The target is a bacterial carboxymuconolactone decarboxylase-like domain-containing protein.

Target sequence: MAEQPTWIQQLQQRTPQFAESYLAQRENILKDGAIPAKYKILMTMIVDAITAHPDGCANIANRARAAGASEAEINEAVEVAYLFGGTPALVTAVNAFRTS

Starting nanobody binder, numbered sequentially along the chain: DVQLVESGGGLVQAGGSLRLSCAASGFTSSILMSYWGRQAPGKGREWVSGIFVRIGETYYASSVKGRFTISRDNAKNTLYLQMNNLKPEDTALYYCATDADGDDGSPDLPEYWGQGTQVTVSS

Modelled complex:
Amino acid sequence: MAEQPTWIQQLQQRTPQFAESYLAQRENILKDGAIPAKYKILMTMIVDAITAHPDGCANIANRARAAGASEAEINEAVEVAYLFGGTPALVTAVNAFRTS
Amino acid sequence: DVQLVESGGGLVQAGGSLRLSCAASGFTSSILMSYWGRQAPGKGREWVSGIFVRIGETYYASSVKGRFTISRDNAKNTLYLQMNNLKPEDTALYYCATDADGDDGSPDLPEYWGQGTQVTVSS
């Protein structure tokens, strides 16, 4: 288990130039632009809620906080996830409130 | 996994400066953001500053903007927090955190945390 390369490590080994481009692209997409980084990060949290990634929701909420998102902004992102994802997305999205 | 070790904390007079360091080891090549947080006694956690590790774009809580500077030495996998004009309300356990790839196949990147370094600002 711990010795198996992760999906990104496999990509780095097989196609290192593409892997570096992919890793840099995440930042280019999320950085401050027409939409502040904190809000784009919250958009990715909504996607994780809809696709049922509870740990992802918790991790992304902290990333958003580190980029300046308020708890009120996170609360509204959870509500947005519910609006189009329904109760299953809401159940996943409340992981955004985890402290750890 | 990623291991994080903070250093540079201590006791300092109000108006003084400290520089915190956070050395990262392990599988660090997929890190997206690194961050500093803090927790004062009897208070909840507060996120202080974050940085995108490749492009170097930085973010600050309003309470520290203009006084604190986050930076990263990518060759050494070391995160820094330069804290200037320190105030008693900056007293807290300061911890670093980072996202990095794990073995779960998710692009969401698990979060890793250090144990923290204490900063105490006396008046």
């Amino acid at each position: 288990m711990a010795e198996q390369p992760t999906w990104i490590q496999q990509l780095q080994q097989r196609t290192p130039q593409f892997a570096e481009s992919y890793l840099a692209q995440r930042e280019n997409i999320l950085k401050d632009g027409a939409i502040p980084a904190k809000y784009k990060i919250l958009m990715t949290m909504i996607v994780d809620a809809i696709t049922a990634h509870p740990d992802g929701c918790a991790n992304i909420a902290n990333r958003a906080r580190a980029a300046g998102a308020s708890e009120a902004e996170i609360n509204e992102a959870v509500e947005v996830a519910y609006l189009f994802g329904g109760t299953p997305a809401l159940v996943t999205a409340v992981n955004a409130f985890r402290t750890s | 996994d990623v291991q994080l070790v903070e250093s540079g904390g201590g006791l300092v007079q109000a108006g003084g400066s400290l520089r915190l360091s956070c050395a990262a080891s392990g599988f660090t090549s997929s890190i997206l953001m690194s961050y500093w947080g803090r927790q004062a006694p009897g208070k909840g956690r507060e996120w202080v500053s974050g940085i995108f590790v490749r492009i170097g774009e930085t973010y600050y809580a309003s309470s520290v903007k203009g006084r604190f500077t986050i930076s990263r030495d990518n060759a050494k996998n070391t995160l820094y927090l330069q804290m200037n004009n320190l105030k008693p309300e900056d007293t807290a356990l300061y911890y670093c955190a980072t996202d990095a790839d794990g073995d779960d196949g998710s692009p969401d990147l698990p979060e890793y945390w250090g144990q923290g370094t204490q900063v105490t600002v006396s008046s």

Every structure and binding verdict here comes from computer prediction, and none from measurement.

## Candidate 1: positions 32 and 105

Q: Do L to I at position 32 and G to K at position 105 leave the target bound more firmly than the starting design does?

A: No, much less firmly, by prediction. In CDR1, the binder's L32 rests against target R26 and R63, while isoleucine trades R63 for E27. Position 105, in CDR3, goes from grazing target W7 to having no stable partner. Binder F27, S30 and W47 also lose contacts, suggesting a wider shift that either replacement could cause.

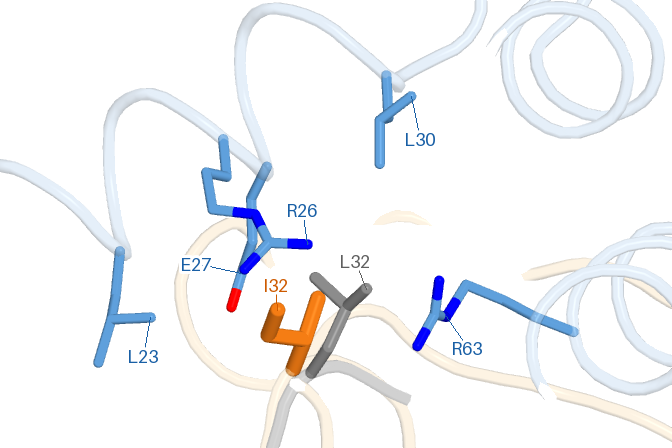
L to I at position 32, with the old side chain gray, the new one orange, and target residues including R26, E27 and R63 blue. The close-ups each come from a single predicted structure, whose polar contacts are dashed; the text goes by what most predictions agree on, which may be fewer bonds.

## Candidate 2: position 59

Q: Can a variant with Y to R at position 59 out-bind the current lead, still the starting design?

A: No, it is predicted to fall far short. The binder's Y59, in CDR2, lies against target A37 and A67. With arginine, no reliable complex emerges. These small nonpolar residues probably suit an aromatic ring better than a flexible, charged chain.

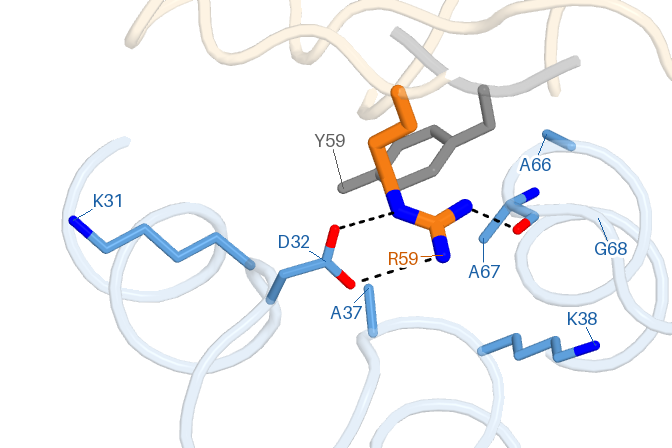
Y to R at position 59, with target D32, A37 and A67.

## Candidate 3: positions 54 and 99

Q: Could R to K at position 54 and D to T at position 99 boost affinity?

A: No, they sharply reduce predicted binding. Both original residues form salt bridges: R54 in CDR2 with target E20, and D99 in CDR3 with target R63. Lysine keeps the charge but shortens the reach, and threonine is uncharged. Both bridges may suffer, though the modelled pose is too uncertain to tell.

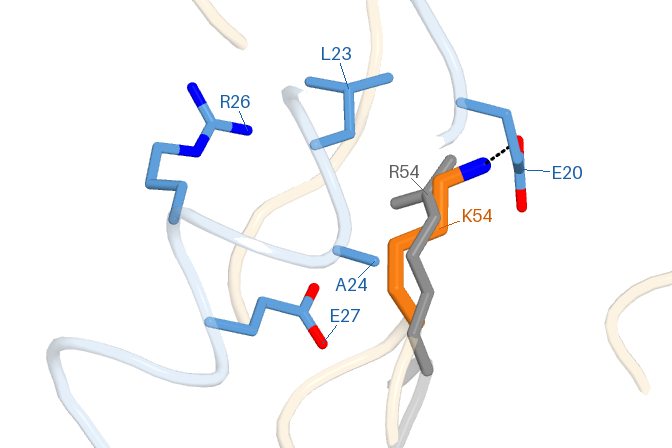
R to K at position 54, with target E20, L23 and E27.

## Candidate 4: position 101

Q: Is D to S at position 101 affinity-enhancing, affinity-reducing or affinity-neutral?

A: Strongly affinity-reducing, in the model. The binder's D101, in CDR3, hydrogen-bonds to target T6 and sits against T6 and I8. Serine only brushes target W7, I8 and R63, and binder S30 loses its backbone hydrogen bond to target R26. Serine may lack the reach or charge to hold this loop in place.

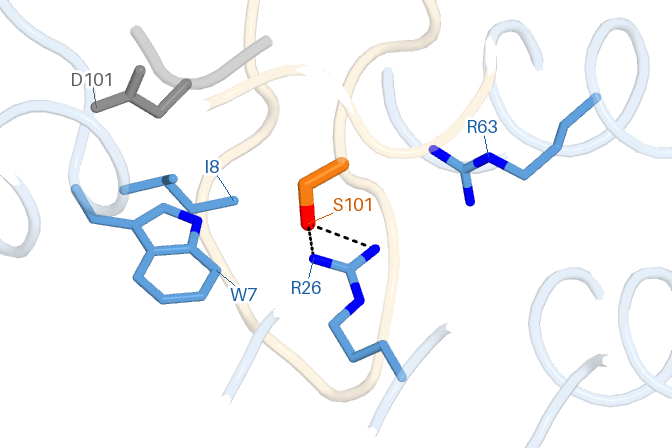
D to S at position 101, with the old binder laid onto the new pose near target W7, I8 and R63.

## Candidate 5: positions 29 and 101

Q: If built, would a variant with S to T at position 29 and D to K at position 101 beat the current lead?

A: Probably not; it is expected to fall far short. Binder S29, in CDR1, hydrogen-bonds to target Q12, as binder D101 does to target T6. The variant cannot be placed with confidence. Reversing the charge at 101 is chemically the harsher change, but the two effects are not separated here.

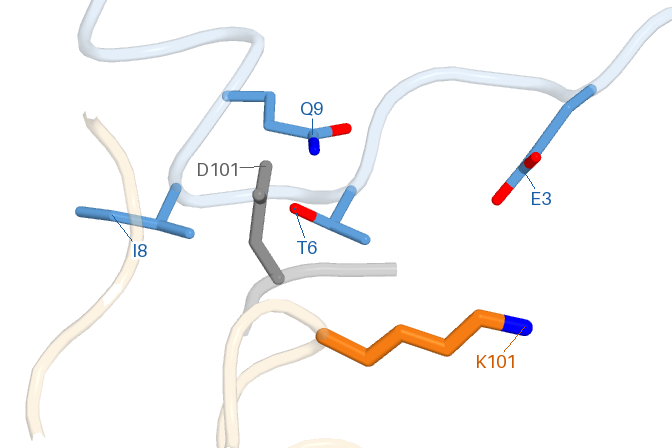
D to K at position 101, with target T6, I8 and Q9.

## Candidate 6: position 54

Q: Does R to G at position 54 leave the target more firmly held than the current lead does?

A: No, the predicted hold is far weaker. Besides pairing with target E20, the binder's arginine lies along a helix, against target L23, A24 and E27. Glycine has no side chain to supply either charge or packing, which likely explains why no convincing pose remains.

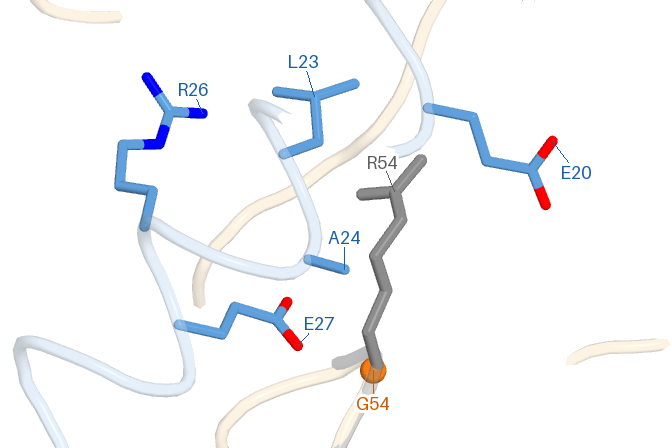
R to G at position 54, with target E20, L23, A24 and E27.

## Candidate 7: positions 55 and 99

Q: Can I to K at position 55 with D to E at position 99 out-bind the current lead?

A: No, computed binding falls far short. In CDR2, I55 touches target E27 and K31, so a lysine there could meet a like charge. Glutamate at 99 stays negative but may be too long for the bridge to target R63. Without a trustworthy pose, both explanations are tentative.

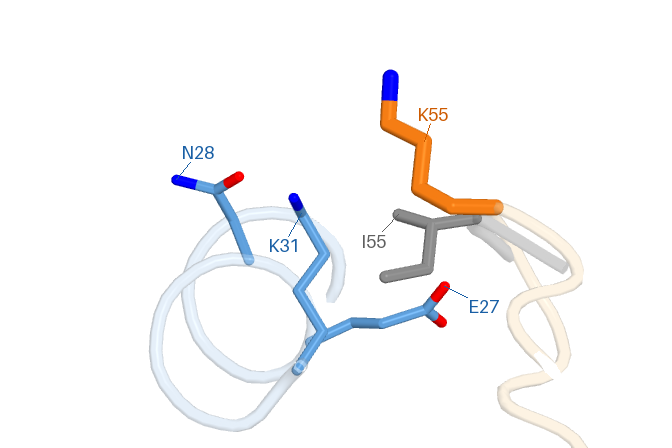
I to K at position 55, with target E27, N28 and K31.

## Candidate 8: positions 30 and 108

Q: Could S to Y at position 30 and D to E at position 108 strengthen binding?

A: No, they are predicted to weaken it greatly, leaving the pose unresolved. The small S30, in CDR1, tucks against target I8 and bonds through its backbone to target R26, so tyrosine may crowd the site. D108, in CDR3, sits near the similarly charged target D48, a conflict glutamate would not remove.

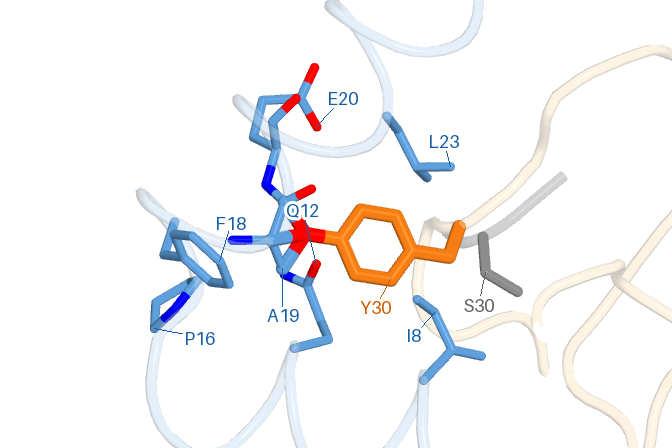
S to Y at position 30, with target I8, Q12 and L23.

## Candidate 9: positions 106 and 108

Q: Do S to I at position 106 and D to M at position 108 enhance affinity, reduce it or leave it level?

A: They greatly reduce modelled affinity. In CDR3, S106 skims target W7 and D108 lies against target G56. Methionine removes the negative charge near target D48, yet the variant finds no dependable pose. Two bulkier, nonpolar side chains may be more than this loop can accommodate.

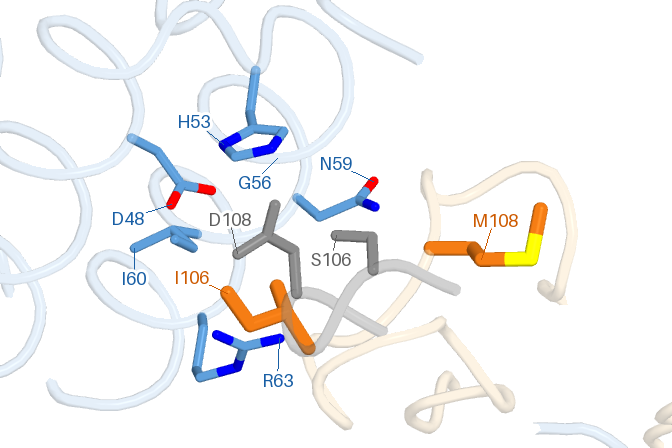
S to I at position 106 and D to M at position 108, laid onto the earlier pose near target D48, H53 and G56.

## Candidate 10: position 108

Q: Would a binder built with D to G at position 108 beat the current lead?

A: Most likely, yes: predicted binding improves. The negative side chain beside target D48 is gone, and the glycine backbone hydrogen-bonds to that same residue. Binder S106 gains contact with target H53, binder P107 with target T44, and binder F27 with target Q12. Shedding both charge and bulk seems to let CDR3 settle closer. This candidate becomes the current lead.

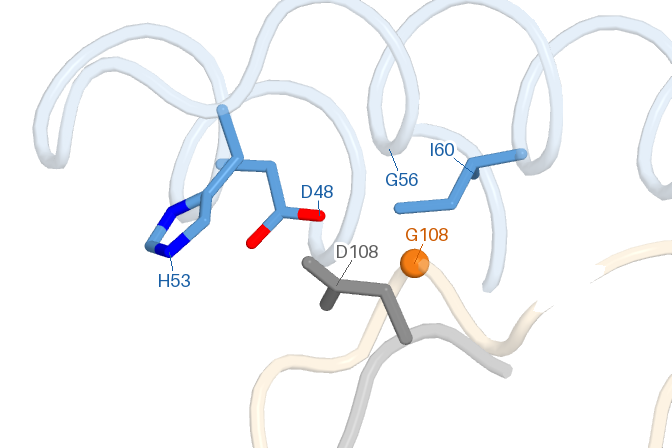
D to G at position 108, with target D48, H53 and G56.

## Candidate 11: positions 35 and 106

Q: With Y to F at position 35 and S to Y at position 106, is the target bound more firmly than by the new lead?

A: No, far less firmly in the prediction, which yields no clear pose. Y35, in CDR1, contacts target R63 and A66, and phenylalanine removes only its hydroxyl. Binder S106 now sits against target H53, where a large ring may not fit. Either replacement could be responsible.

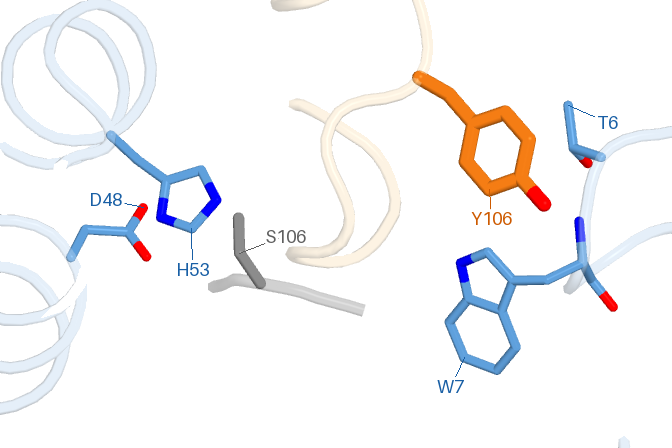
S to Y at position 106, laid onto the earlier pose near target W7, D48 and H53.

## Candidate 12: position 54

Q: Can R to H at position 54 out-bind the current lead?

A: No, it falls far short in the model. Histidine still lies against target L23, A24 and E27 and adds a hydrogen bond to E27, but the salt bridge to target E20 disappears. Nearby binder residues gain contacts while F27 and L32 in CDR1 lose some. Packing at 54 apparently cannot substitute for a long, positive side chain.

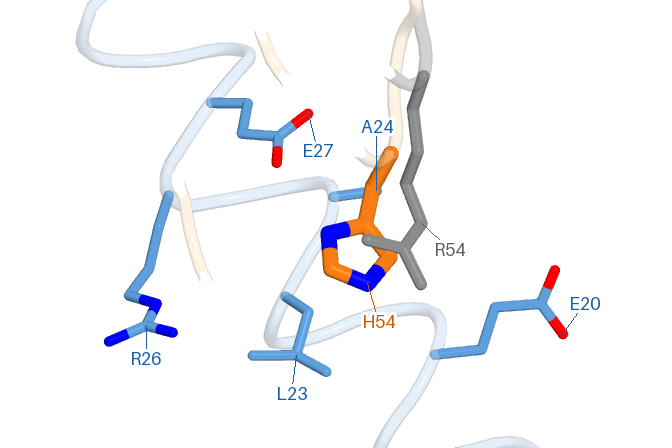
R to H at position 54, with target E20, L23, A24 and E27.

## Candidate 13: position 107

Q: Could P to D at position 107 boost affinity?

A: No, expected binding drops steeply. The binder's P107, in CDR3, nestles among target T44, V47, D48 and I60, with its backbone hydrogen-bonded to target R63. Aspartate merely grazes target W7, and the neighbouring contacts of binder S106 and G108 vanish. A partly nonpolar pocket that already holds an acid is probably a poor home for another.

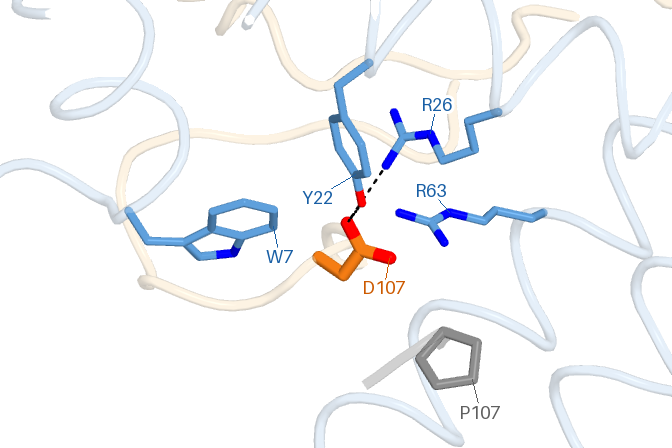
P to D at position 107, with the old binder laid onto the new pose near target W7, Y22 and R63.

## Candidate 14: positions 52 and 55

Q: How should F to S at position 52 with I to Y at position 55 be classed: affinity-enhancing, reducing or neutral?

A: Affinity-reducing, by a large predicted margin. In CDR2, F52 covers target E27 and L30, and I55 meets target E27 and K31. The variant has no reliable placement. Serine would give up the nonpolar cover over L30, though the larger residue at 55 may contribute too.

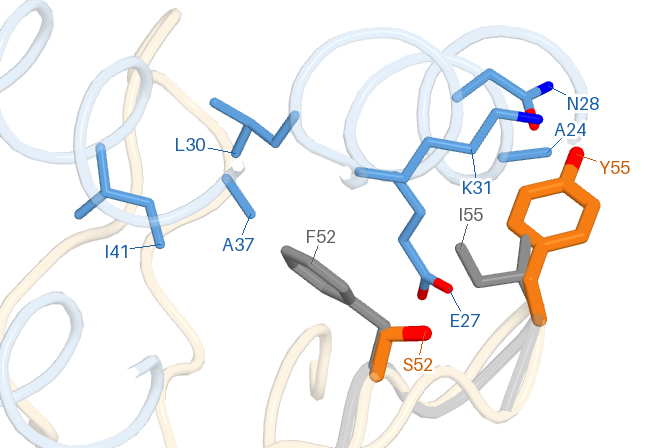
F to S at position 52 and I to Y at position 55, laid onto the earlier pose near target E27, L30 and K31.

## Candidate 15: positions 107 and 108

Q: If built, would a variant with P to A at position 107 and G to Q at position 108 beat the current lead?

A: Probably not; it is predicted to fall short. Alanine keeps none of proline's contacts in the pocket. Glutamine loses the backbone bond to target D48 and only skims D48, G56 and I60. The proline and glycine pair may give CDR3 a shape that these replacements cannot match.

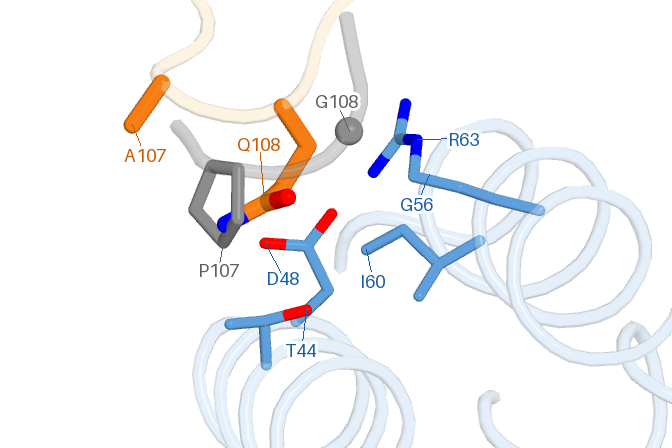
P to A at position 107 and G to Q at position 108, with the old binder laid onto the new pose near target T44, D48 and I60.

## Candidate 16: positions 29 and 55

Q: Do S to T at position 29 and I to Y at position 55 give a firmer grip than the current lead has?

A: No, the modelled grip is weaker. Threonine keeps the hydrogen bond to target Q12. Tyrosine keeps the contacts with target E27 but swaps K31 for N28. Other contacts come and go without clearly explaining the decline. Both replacements allow a defined pose here, hinting that their partners did more of the damage in candidates 5 and 14.

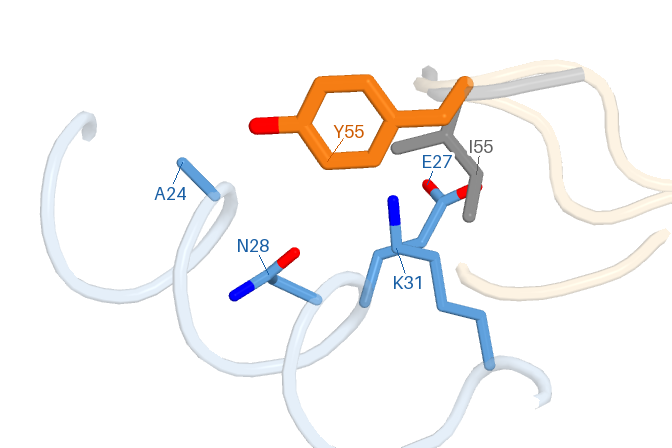
I to Y at position 55, with target E27, N28 and K31.

## Candidate 17: positions 103 and 108

Q: Can D to M at position 103 with G to H at position 108 out-bind the current lead?

A: No, it falls short in the prediction. Position 103, in CDR3, goes from brushing target W7 to resting on target E3. Histidine replaces glycine's backbone bond with hydrogen bonds to target D48 and H53. However, binder S106 loses target H53, and binder P107 loses target T44 and D48. The new contacts may come at their neighbours' expense.

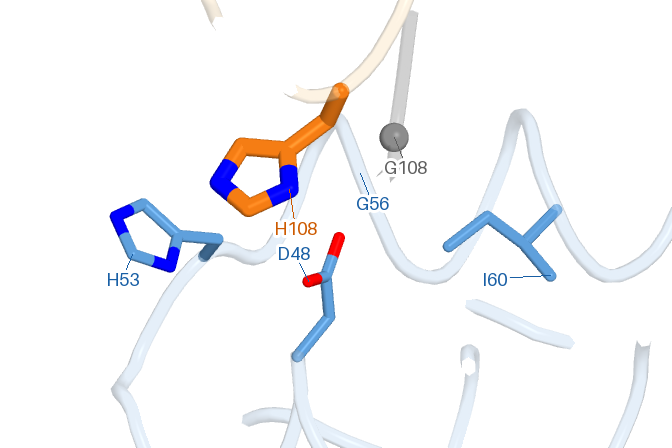
G to H at position 108, with target D48, H53 and G56.

## Candidate 18: positions 57 and 111

Q: Could E to S at position 57 and E to F at position 111 boost affinity?

A: Yes, they are predicted to boost it. E57, in CDR2, touches target K31 and D32 and bonds to the D32 backbone, but also puts two negative charges close together. Serine drops that conflict and only grazes K31. In CDR3, phenylalanine gives up glutamate's hydrogen bond to target N62, keeps contact with N59 and N62, and reaches R63.

Binder G108 and L109 gain backbone hydrogen bonds to target N59 and R63, respectively, and binder Y59 now meets target D32. Less repulsion and broader packing could both help, but neither replacement is tested alone. Both are kept.

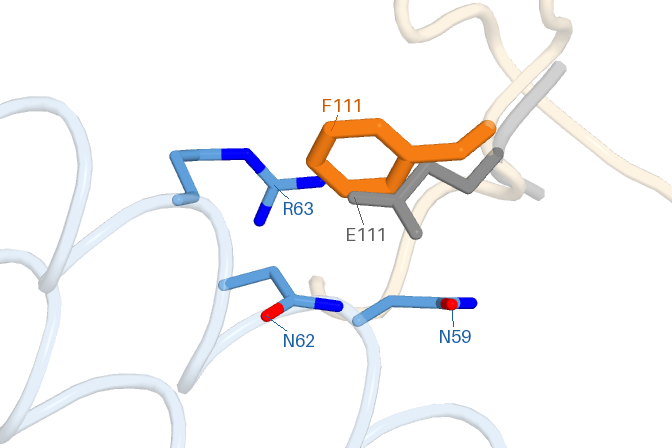
E to F at position 111, with target N59, N62 and R63.

## What this target wants

The best design by predicted binding is candidate 18, which carries E to S at position 57, D to G at position 108 and E to F at position 111.

Its sequence: DVQLVESGGGLVQAGGSLRLSCAASGFTSSILMSYWGRQAPGKGREWVSGIFVRIGSTYYASSVKGRFTISRDNAKNTLYLQMNNLKPEDTALYYCATDADGDDGSPGLPFYWGQGTQVTVSS

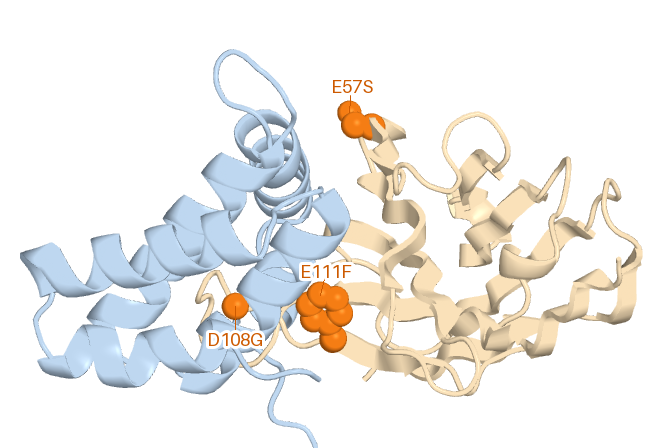
The whole final complex, with the target pale blue, the binder pale orange and the side chains that differ from the start as orange spheres.

In CDR2, the predictions favor arginine at 54, which pairs with target E20 while lying along its helix, and tyrosine at 59 against target A37 and A67. They also support keeping the nonpolar F52 and I55 of the binder, though that evidence comes from paired replacements.

In CDR3, they favor proline at 107 in the pocket around target V47 and I60, followed by glycine at 108, whose backbone bonds to target D48 and N59. Aspartates at 99 and 101 form salt bridges with target R63 and R26, respectively, in the final model. Phenylalanine at 111 does well together with serine at 57. CDR1 adds contacts with target I8, Q12, R26 and R63, and no candidate that alters it improves.

The predictions argue against placing acids beside target D48 and perhaps D32, disturbing the salt bridges, or putting charges on nonpolar patches. Extra bulk at binder positions 30, 106 and 108 also looks risky, although it is only tried in pairs. Around target D48, they favor a binder that leaves room for its own backbone to make the contact.